A helical minibinder against an Rrf2 family regulator

A phenylalanine on a loop is the landmark of this site on an Rrf2 family transcriptional regulator from Bacillota. Beside it lies a helical surface of leucines, isoleucines and scattered polar groups. All structures and outcomes here came from prediction, and real binding may differ.

The target sequence was: MLQEYFNGKGKIYSVTIMQFTMTTDYALRIVTYLSQKGDVVTTSQLSNELQIPMNYIPKIIKNLKNKKIIYAIEGVKGGYRLAKKPKSITLLDVILATETTMSFNKCLETNGTCSKNCQDSCAIRKILESLQNDMIHQLEKVTFSDLINKEFRDNI

The 86-residue starting binder was: MSRSLMEYLVEYVLRIIFRRLVKKLAEYVREEIRKAPPSERRKIIEGGLELVAELFDAMAKNYLSPRVYENYKRRYLREFERRLNS

Backbone model:
């Protein structure tokens, strides 16, 4: 639980920051790899090539399938492939598929409550809320076509 | 591919979003300093610096190499201080 003195008035607030979980990291690896391959990839290839533990892959795949980012192909030659072109998949799509919260502060969540003396901390909350919206907007702009492009990565 | 995608994601967010965070927090903290008695101003500045540092660490600490982490953190803390004095 993060606590902070701001302005010296003894105000304490709790800050819950957007955290990029290991699930999101693994999902980013999988979608990037599939974007580069352009073909069907097996579970074993995903685990071995991306250094993802085998026991994590089913959960990540479920999340990506539920958002229609990938689909499964059954059978001996089965595996996974992209359900959309890389240019149609954004960073935000993958982040939201792994159910990562986008909130900077617990007060920004739907059932968050401010502390008893939160009048001044409402200004901080408004700042964080505006930046949460800005972050969503920016993450919608970056596609996996962009991410596999070496020129784009080199210029960030 | 030497740099991880998580590191790219975090750097992308830092360059666009965290700069705006620093600007908005500095504007708010300067107003709080103006309203406060001189005896309280140091605590307000220290609280602002601590907030910026904690937000940066929450967003970036576990995702950047140590060198990149230190460079960005130092840059944003200096930018915050600079904006407090402008």
């Amino acid at each position: 639980m993060l606590q902070e003195y701001f302005n010296g008035k003894g105000k304490i607030y709790s800050v819950t920051i957007m955290q990029f979980t290991m699930t999101t990291d693994y999902a980013l690896r999988i979608v990037t790899y599939l974007s580069q391959k352009g073909d069907v990839v097996t579970t074993s290839q995903l685990s071995n090539e991306l250094q993802i533990p085998m026991n994590y892959i089913p959960k990540i795949i479920k999340n990506l399938k539920n958002k229609k980012i990938i689909y499964a192909i059954e059978g001996v030659k089965g595996g996974y492939r992209l359900a959309k072109k890389p240019k149609s998949i954004t960073l935000l799509d993958v982040i939201l598929a792994t159910e990562t919260t986008m909130s900077f502060n617990k007060c920004l969540e739907t059932n968050g409550t401010c502390s008893k003396n939160c009048q001044d901390s409402c200004a901080i909350r408004k700042i964080l809320e505006s930046l949460q919206n800005d972050m969503i907007h920016q993450l919608e702009k970056v596609t996996f076509s962009d991410l596999i492009n070496k020129e784009f990565r080199d210029n960030i | 591919m030497s740099r991880s995608l998580m590191e790219y994601l975090v750097e992308y967010v830092l360059r666009i979003i965290f700069r705006r965070l620093v600007k908005k927090l500095a504007e708010y903290v300067r107003e709080e300093i103006r309203k406060a008695p001189p005896s309280e101003r140091r605590k307000i500045i220290e609280g602002g610096l601590e907030l910026v540092a904690e937000l940066f660490d929450a967003m970036a600490k576990n995702y950047l190499s140590p060198r990149v982490y230190e460079n960005y953190k130092r840059r944003y803390l200096r930018e915050f201080e600079r904006r407090l004095n402008s």

The binder's first helix ran from target Arg153 and Ile156, past Phe20, to Ile127, while its second helix reached target Ile17. Each mutant was made from, and compared with, the best design so far, called the template.

The first mutant combined I16L and K43D. Binder Ile16 lay against target Gln138, and Lys43 had no lasting partner. The pair was predicted to be tolerated, leaving the template unchanged. Leucine kept the Gln138 contact, and the aspartate met target Gly8 without evident benefit.

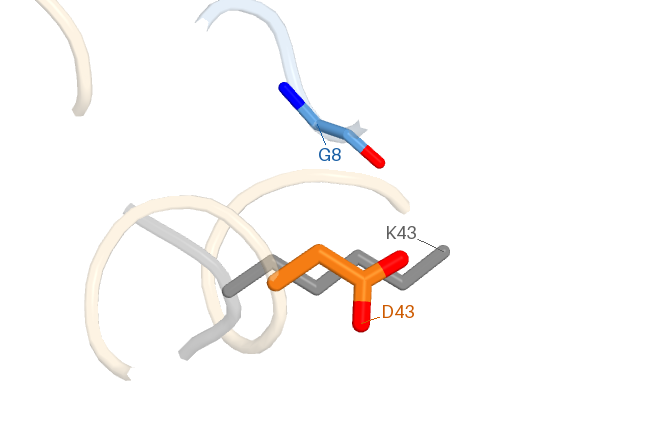
K43D near target Gly8, with the old side chain gray, the new one orange and target residues blue. The close-ups each come from a single predicted structure, whose polar contacts are dashed; the description keeps to bonds found in a majority of the models.

Next came I16Y, K24Q and E54R. Binder Ile16 touched target Gln138, Lys24 rested on target Ile127, and Glu54 had no steady contact. This mutant ranked level with the template and was set aside. The tyrosine only grazed Gln138, as did the arginine target Glu4. Glutamine still lay on Ile127, suggesting that this contact needed no positive charge.

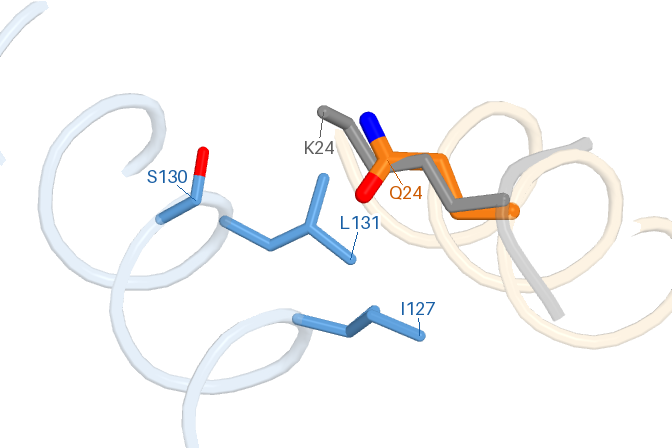
K24Q with target Ile127, Ser130 and Leu131.

L21R and G48I changed binder Leu21, which sat on target Leu131, and Gly48, which brushed target Phe6. The mutant ranked lower and was dropped. The binder shifted: the arginine formed a salt bridge with target Asp134, close to the like charge of target Lys141, and the isoleucine reached target Ile127. Binder Arg20 lost its own bridge to Asp134, and Leu9 left target Phe20. Either the new charge or the added bulk could have displaced the helix.

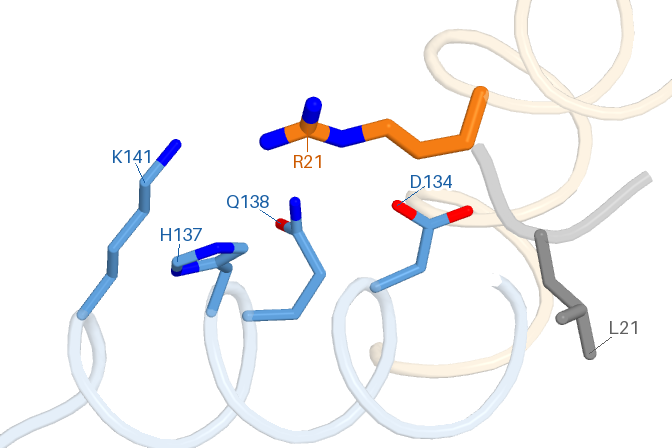
L21R with target Asp134, His137, Gln138 and Lys141, the old binder laid onto the new pose.

In the mutant carrying I44S and Y63F, the original Ile44 had no regular partner, while Tyr63 lay against target Phe20 and hydrogen bonded to its backbone. Both substitutions together were predicted to be tolerated, and the template stood. Serine hydrogen bonded to target Gln3. Phenylalanine gave up the backbone bond but touched target Phe20 and Thr21, so the hydroxyl seemed dispensable in this combination.

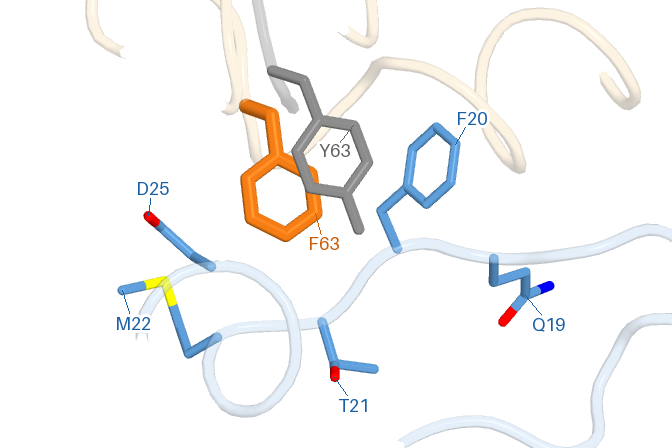
Y63F with target Gln19, Phe20, Thr21, Met22 and Asp25.

L5E, L21F and Y28G all fell on the first helix. Binder Leu5 touched target Thr32 and Leu21 touched target Leu131, while Tyr28 covered target Ala123 and Ile127 and hydrogen bonded to the Asp120 backbone. The mutant was inferior by the score and was discarded. In a shifted pose, glutamate paired with target Arg153 and phenylalanine stayed on Leu131, but glycine scarcely reached Ile127. Losing a large side chain for a residue that weakens helices may have hurt, though the three effects could not be separated.

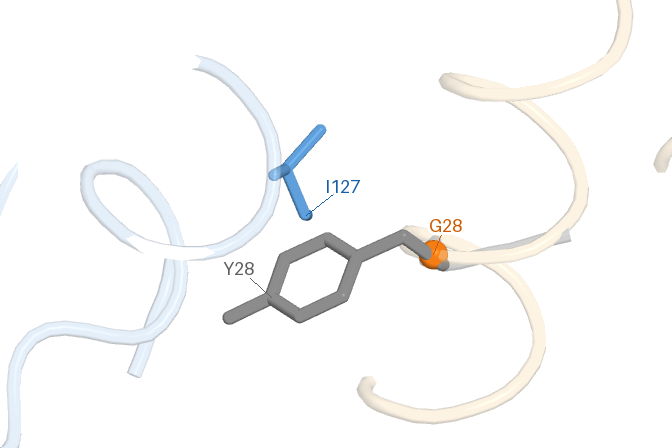
Y28G with target Ile127, the old binder laid onto the new pose.

L21K and L55R replaced the binder leucines resting on target Leu131 and Ile17, respectively. The pair was predicted to be severely damaging and was not kept. The binder could no longer be placed reliably, plausibly because burying charges against hydrocarbon strips them of water and offers nothing in return.

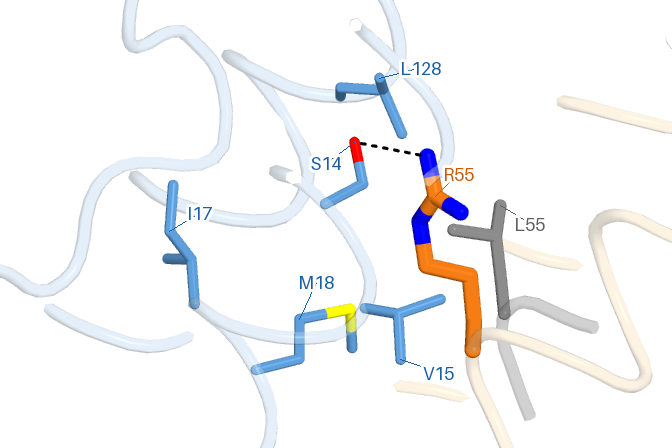
L55R with target Ser14, Val15, Ile17, Met18 and Leu128.

L5I came with Y8I. Binder Leu5 contacted target Thr32, and Tyr8 lay on target Arg153 and Ile156, with a hydrogen bond to the Arg153 backbone. This mutant ranked higher and became the template. Binder Ile5 now met target Leu28, and Ile8 kept both of the tyrosine's neighbours without the hydrogen bond. A closer nonpolar fit may explain the gain, which belonged to the pair.

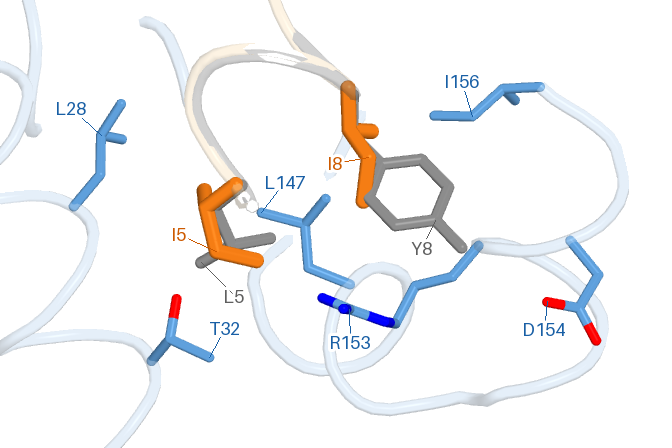
Y8I and L5I with target Leu28, Thr32, Leu147, Arg153 and Ile156.

M6D stood alone, altering a methionine that lay across target Phe20, Thr24 and Asp25. It ranked far lower, so methionine stayed. No credible binding mode emerged. A short carboxylate would probably fail to cover the Phe20 ring and would also be repelled by Asp25.

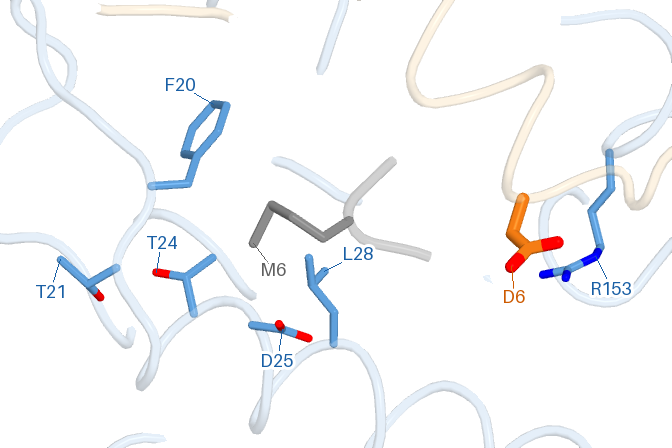
M6D with target Phe20, Thr24, Asp25 and Leu28, the mutant laid onto the earlier design's pose.

I16V and R20K changed the binder isoleucine on target Gln138 and the arginine bridged to target Asp134. The combination was predicted to be advantageous, and both were carried forward. Valine stayed on Gln138. Lysine preserved the salt bridge and also leaned on target Leu131, which binder Ile17 ceased to touch. The slimmer side chains may have fitted more easily, although the contacts changed little.

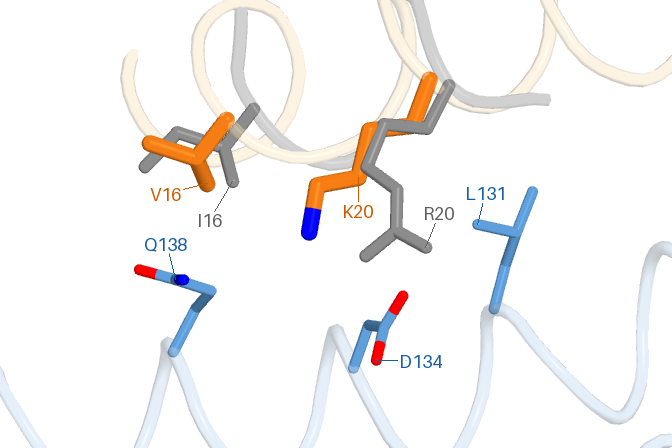
R20K and I16V with target Leu131, Asp134 and Gln138.

L51R altered a second-helix leucine that touched target Ile124. The score hardly distinguished it from the template, which was retained. Arginine kept the contact, perhaps using its hydrocarbon stem while its charged tip stayed in water.

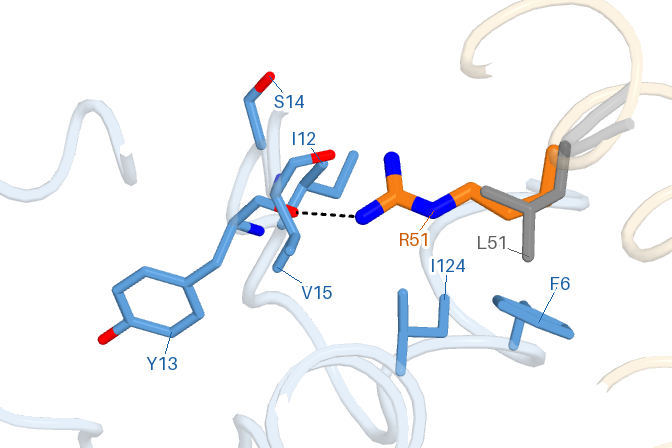
L51R with target Phe6, Tyr13, Val15 and Ile124.

L9K was paired with E32D. Binder Leu9 nestled among target Phe20, Leu91 and Ile95, and Glu32 touched target Leu2. The mutant was greatly inferior by the score and was rejected. Its position on the target was too uncertain to read contacts. Lysine in so hydrophobic a cluster was the likelier cause, although it was not tested alone.

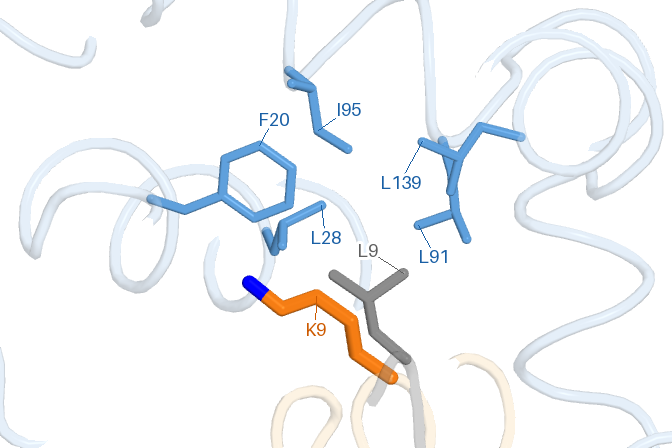
L9K with target Phe20, Leu28, Leu91, Ile95 and Leu139.

L9V, V13L and E54A followed. Binder Leu9 occupied that same cluster, Val13 barely reached target Met135 and Leu139, and Glu54 skimmed target Tyr13. This mutant was superior by the score and took over as template. Binder Val9 retained only Leu91, while Leu13 settled against Phe20, Met135 and Leu139; Ala54 just brushed target Tyr5. Moving bulk one turn along the helix seemingly filled the hydrophobic surface better, though no substitution could be credited individually.

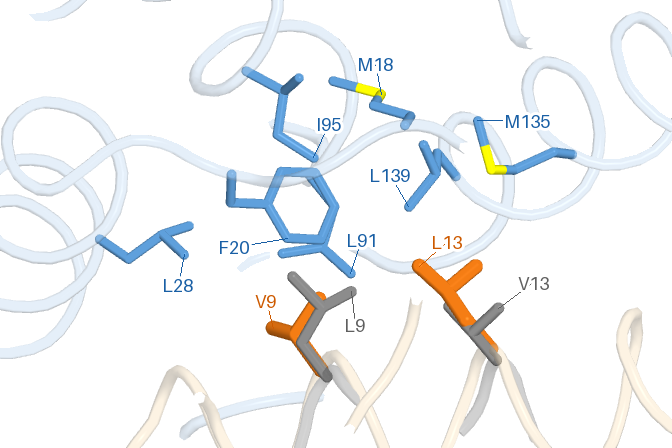
L9V and V13L with target Phe20, Leu91, Ile95, Met135 and Leu139.

Y12M and Y28R replaced two binder tyrosines. Tyr12 hydrogen bonded to target Gln138 and touched target Val142, Phe152 and Ile156; Tyr28 lay on target Phe6, Ala123 and Ile124. The changes were predicted to be tolerated but were not adopted. Methionine lost the hydrogen bond and Phe152, and arginine kept only Ala123. The contacts did not explain why these losses cost so little.

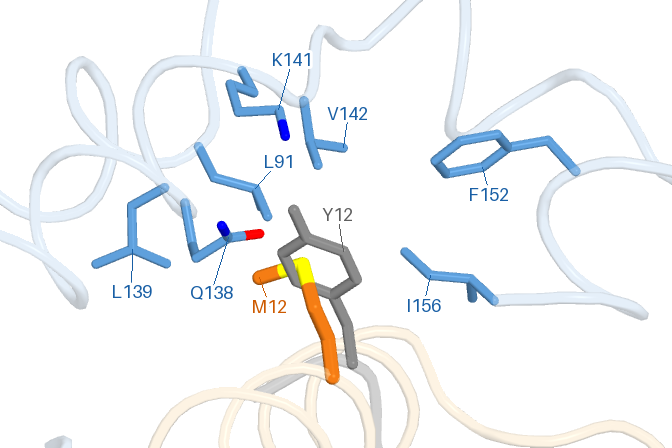
Y12M with target Gln138, Val142, Phe152 and Ile156.

E32K reversed the charge of a binder residue that had no stable contact in this template. The mutant ranked about equally, and glutamate remained. Lysine reached target Phe6 and formed a salt bridge with target Asp120, but binder Leu13, Leu25 and Tyr28 lost hydrophobic contacts, possibly cancelling any gain.

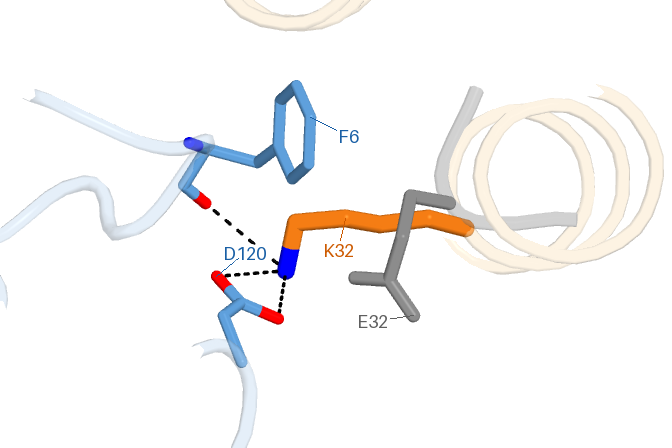
E32K with target Phe6 and Asp120.

A58S and Y63N concerned the target's loop, where binder Ala58 made a backbone hydrogen bond to target Gln19 and Tyr63 both touched and hydrogen bonded to target Phe20. The result was neutral by the score, so neither was kept. Serine only grazed target Ile17, Met18 and Gln19, and asparagine hardly met Phe20. These hydrogen bonds apparently contributed little.

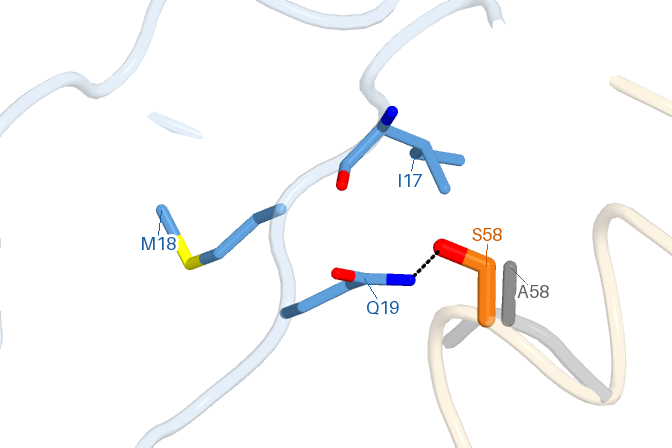
A58S with target Ile17, Met18 and Gln19.

R15K changed an arginine that lay on target Ile156 and hydrogen bonded to its backbone. It was predicted to be tolerated, and the template held. Lysine bonded to the backbone of target Asn155 instead, suggesting that either long donor could serve this end of the target.

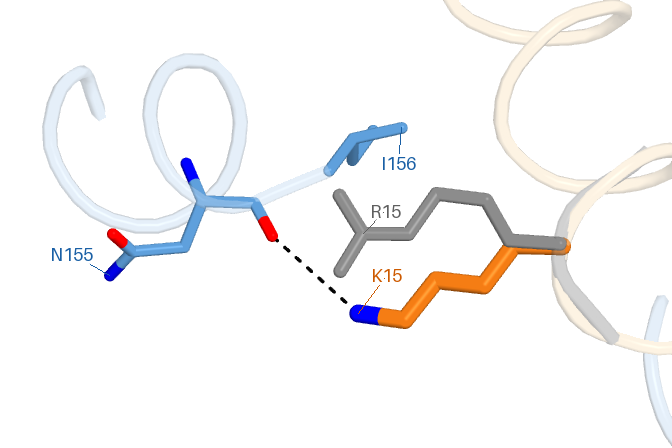
R15K with target Asn155 and Ile156.

I17V removed one carbon from a binder side chain touching target Leu131, Asp134 and Met135. The mutant ranked higher and became the template. Valine kept those partners and added target Gln138, which binder Tyr12 no longer rested against, while binder Lys24 gained a hydrogen bond to target Ser130. The smaller residue probably let the helix settle more comfortably.

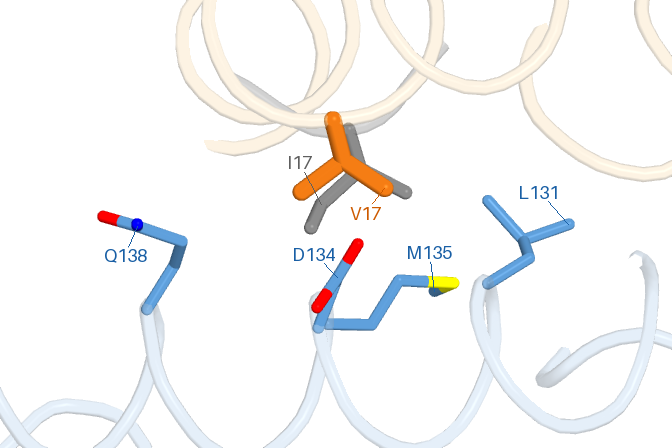
I17V with target Leu131, Asp134, Met135 and Gln138.

That mutant was the best overall, ranking far above the start with a confidently predicted interface. It carried L5I, Y8I, L9V, V13L, I16V, I17V, R20K and E54A.

Its sequence was: MSRSIMEIVVEYLLRVVFRKLVKKLAEYVREEIRKAPPSERRKIIEGGLELVAALFDAMAKNYLSPRVYENYKRRYLREFERRLNS

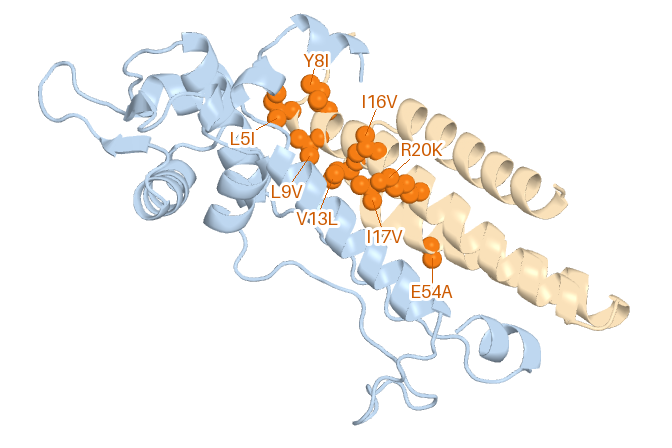
The final complex, with the target pale blue, the binder pale orange and side chains that differ from the start as orange spheres.

The predictions favored a nonpolar helical face with carefully sized side chains. At the binder's amino end, that meant isoleucines at 5 and 8 near target Thr32 and Arg153, and methionine at 6 over target Phe20. In the middle, it meant valine at 9 on target Leu91, leucine at 13 on target Met135 and Leu139, and valines at 16 and 17 near target Gln138. Binder Leu21 and Leu55 covered target Leu131 and Leu128, and Tyr28 lay over target Ala123 and Ile127. Binder positions 12, 15, 24, 32, 51, 54, 58 and 63 were more permissive, and extra salt bridges brought no clear reward. The clearest thing to avoid was aspartate at 6. On the evidence of combined substitutions, the predictions also disfavored charges at 5, 9, 21 and 55, a bulky residue at 48 and glycine at 28.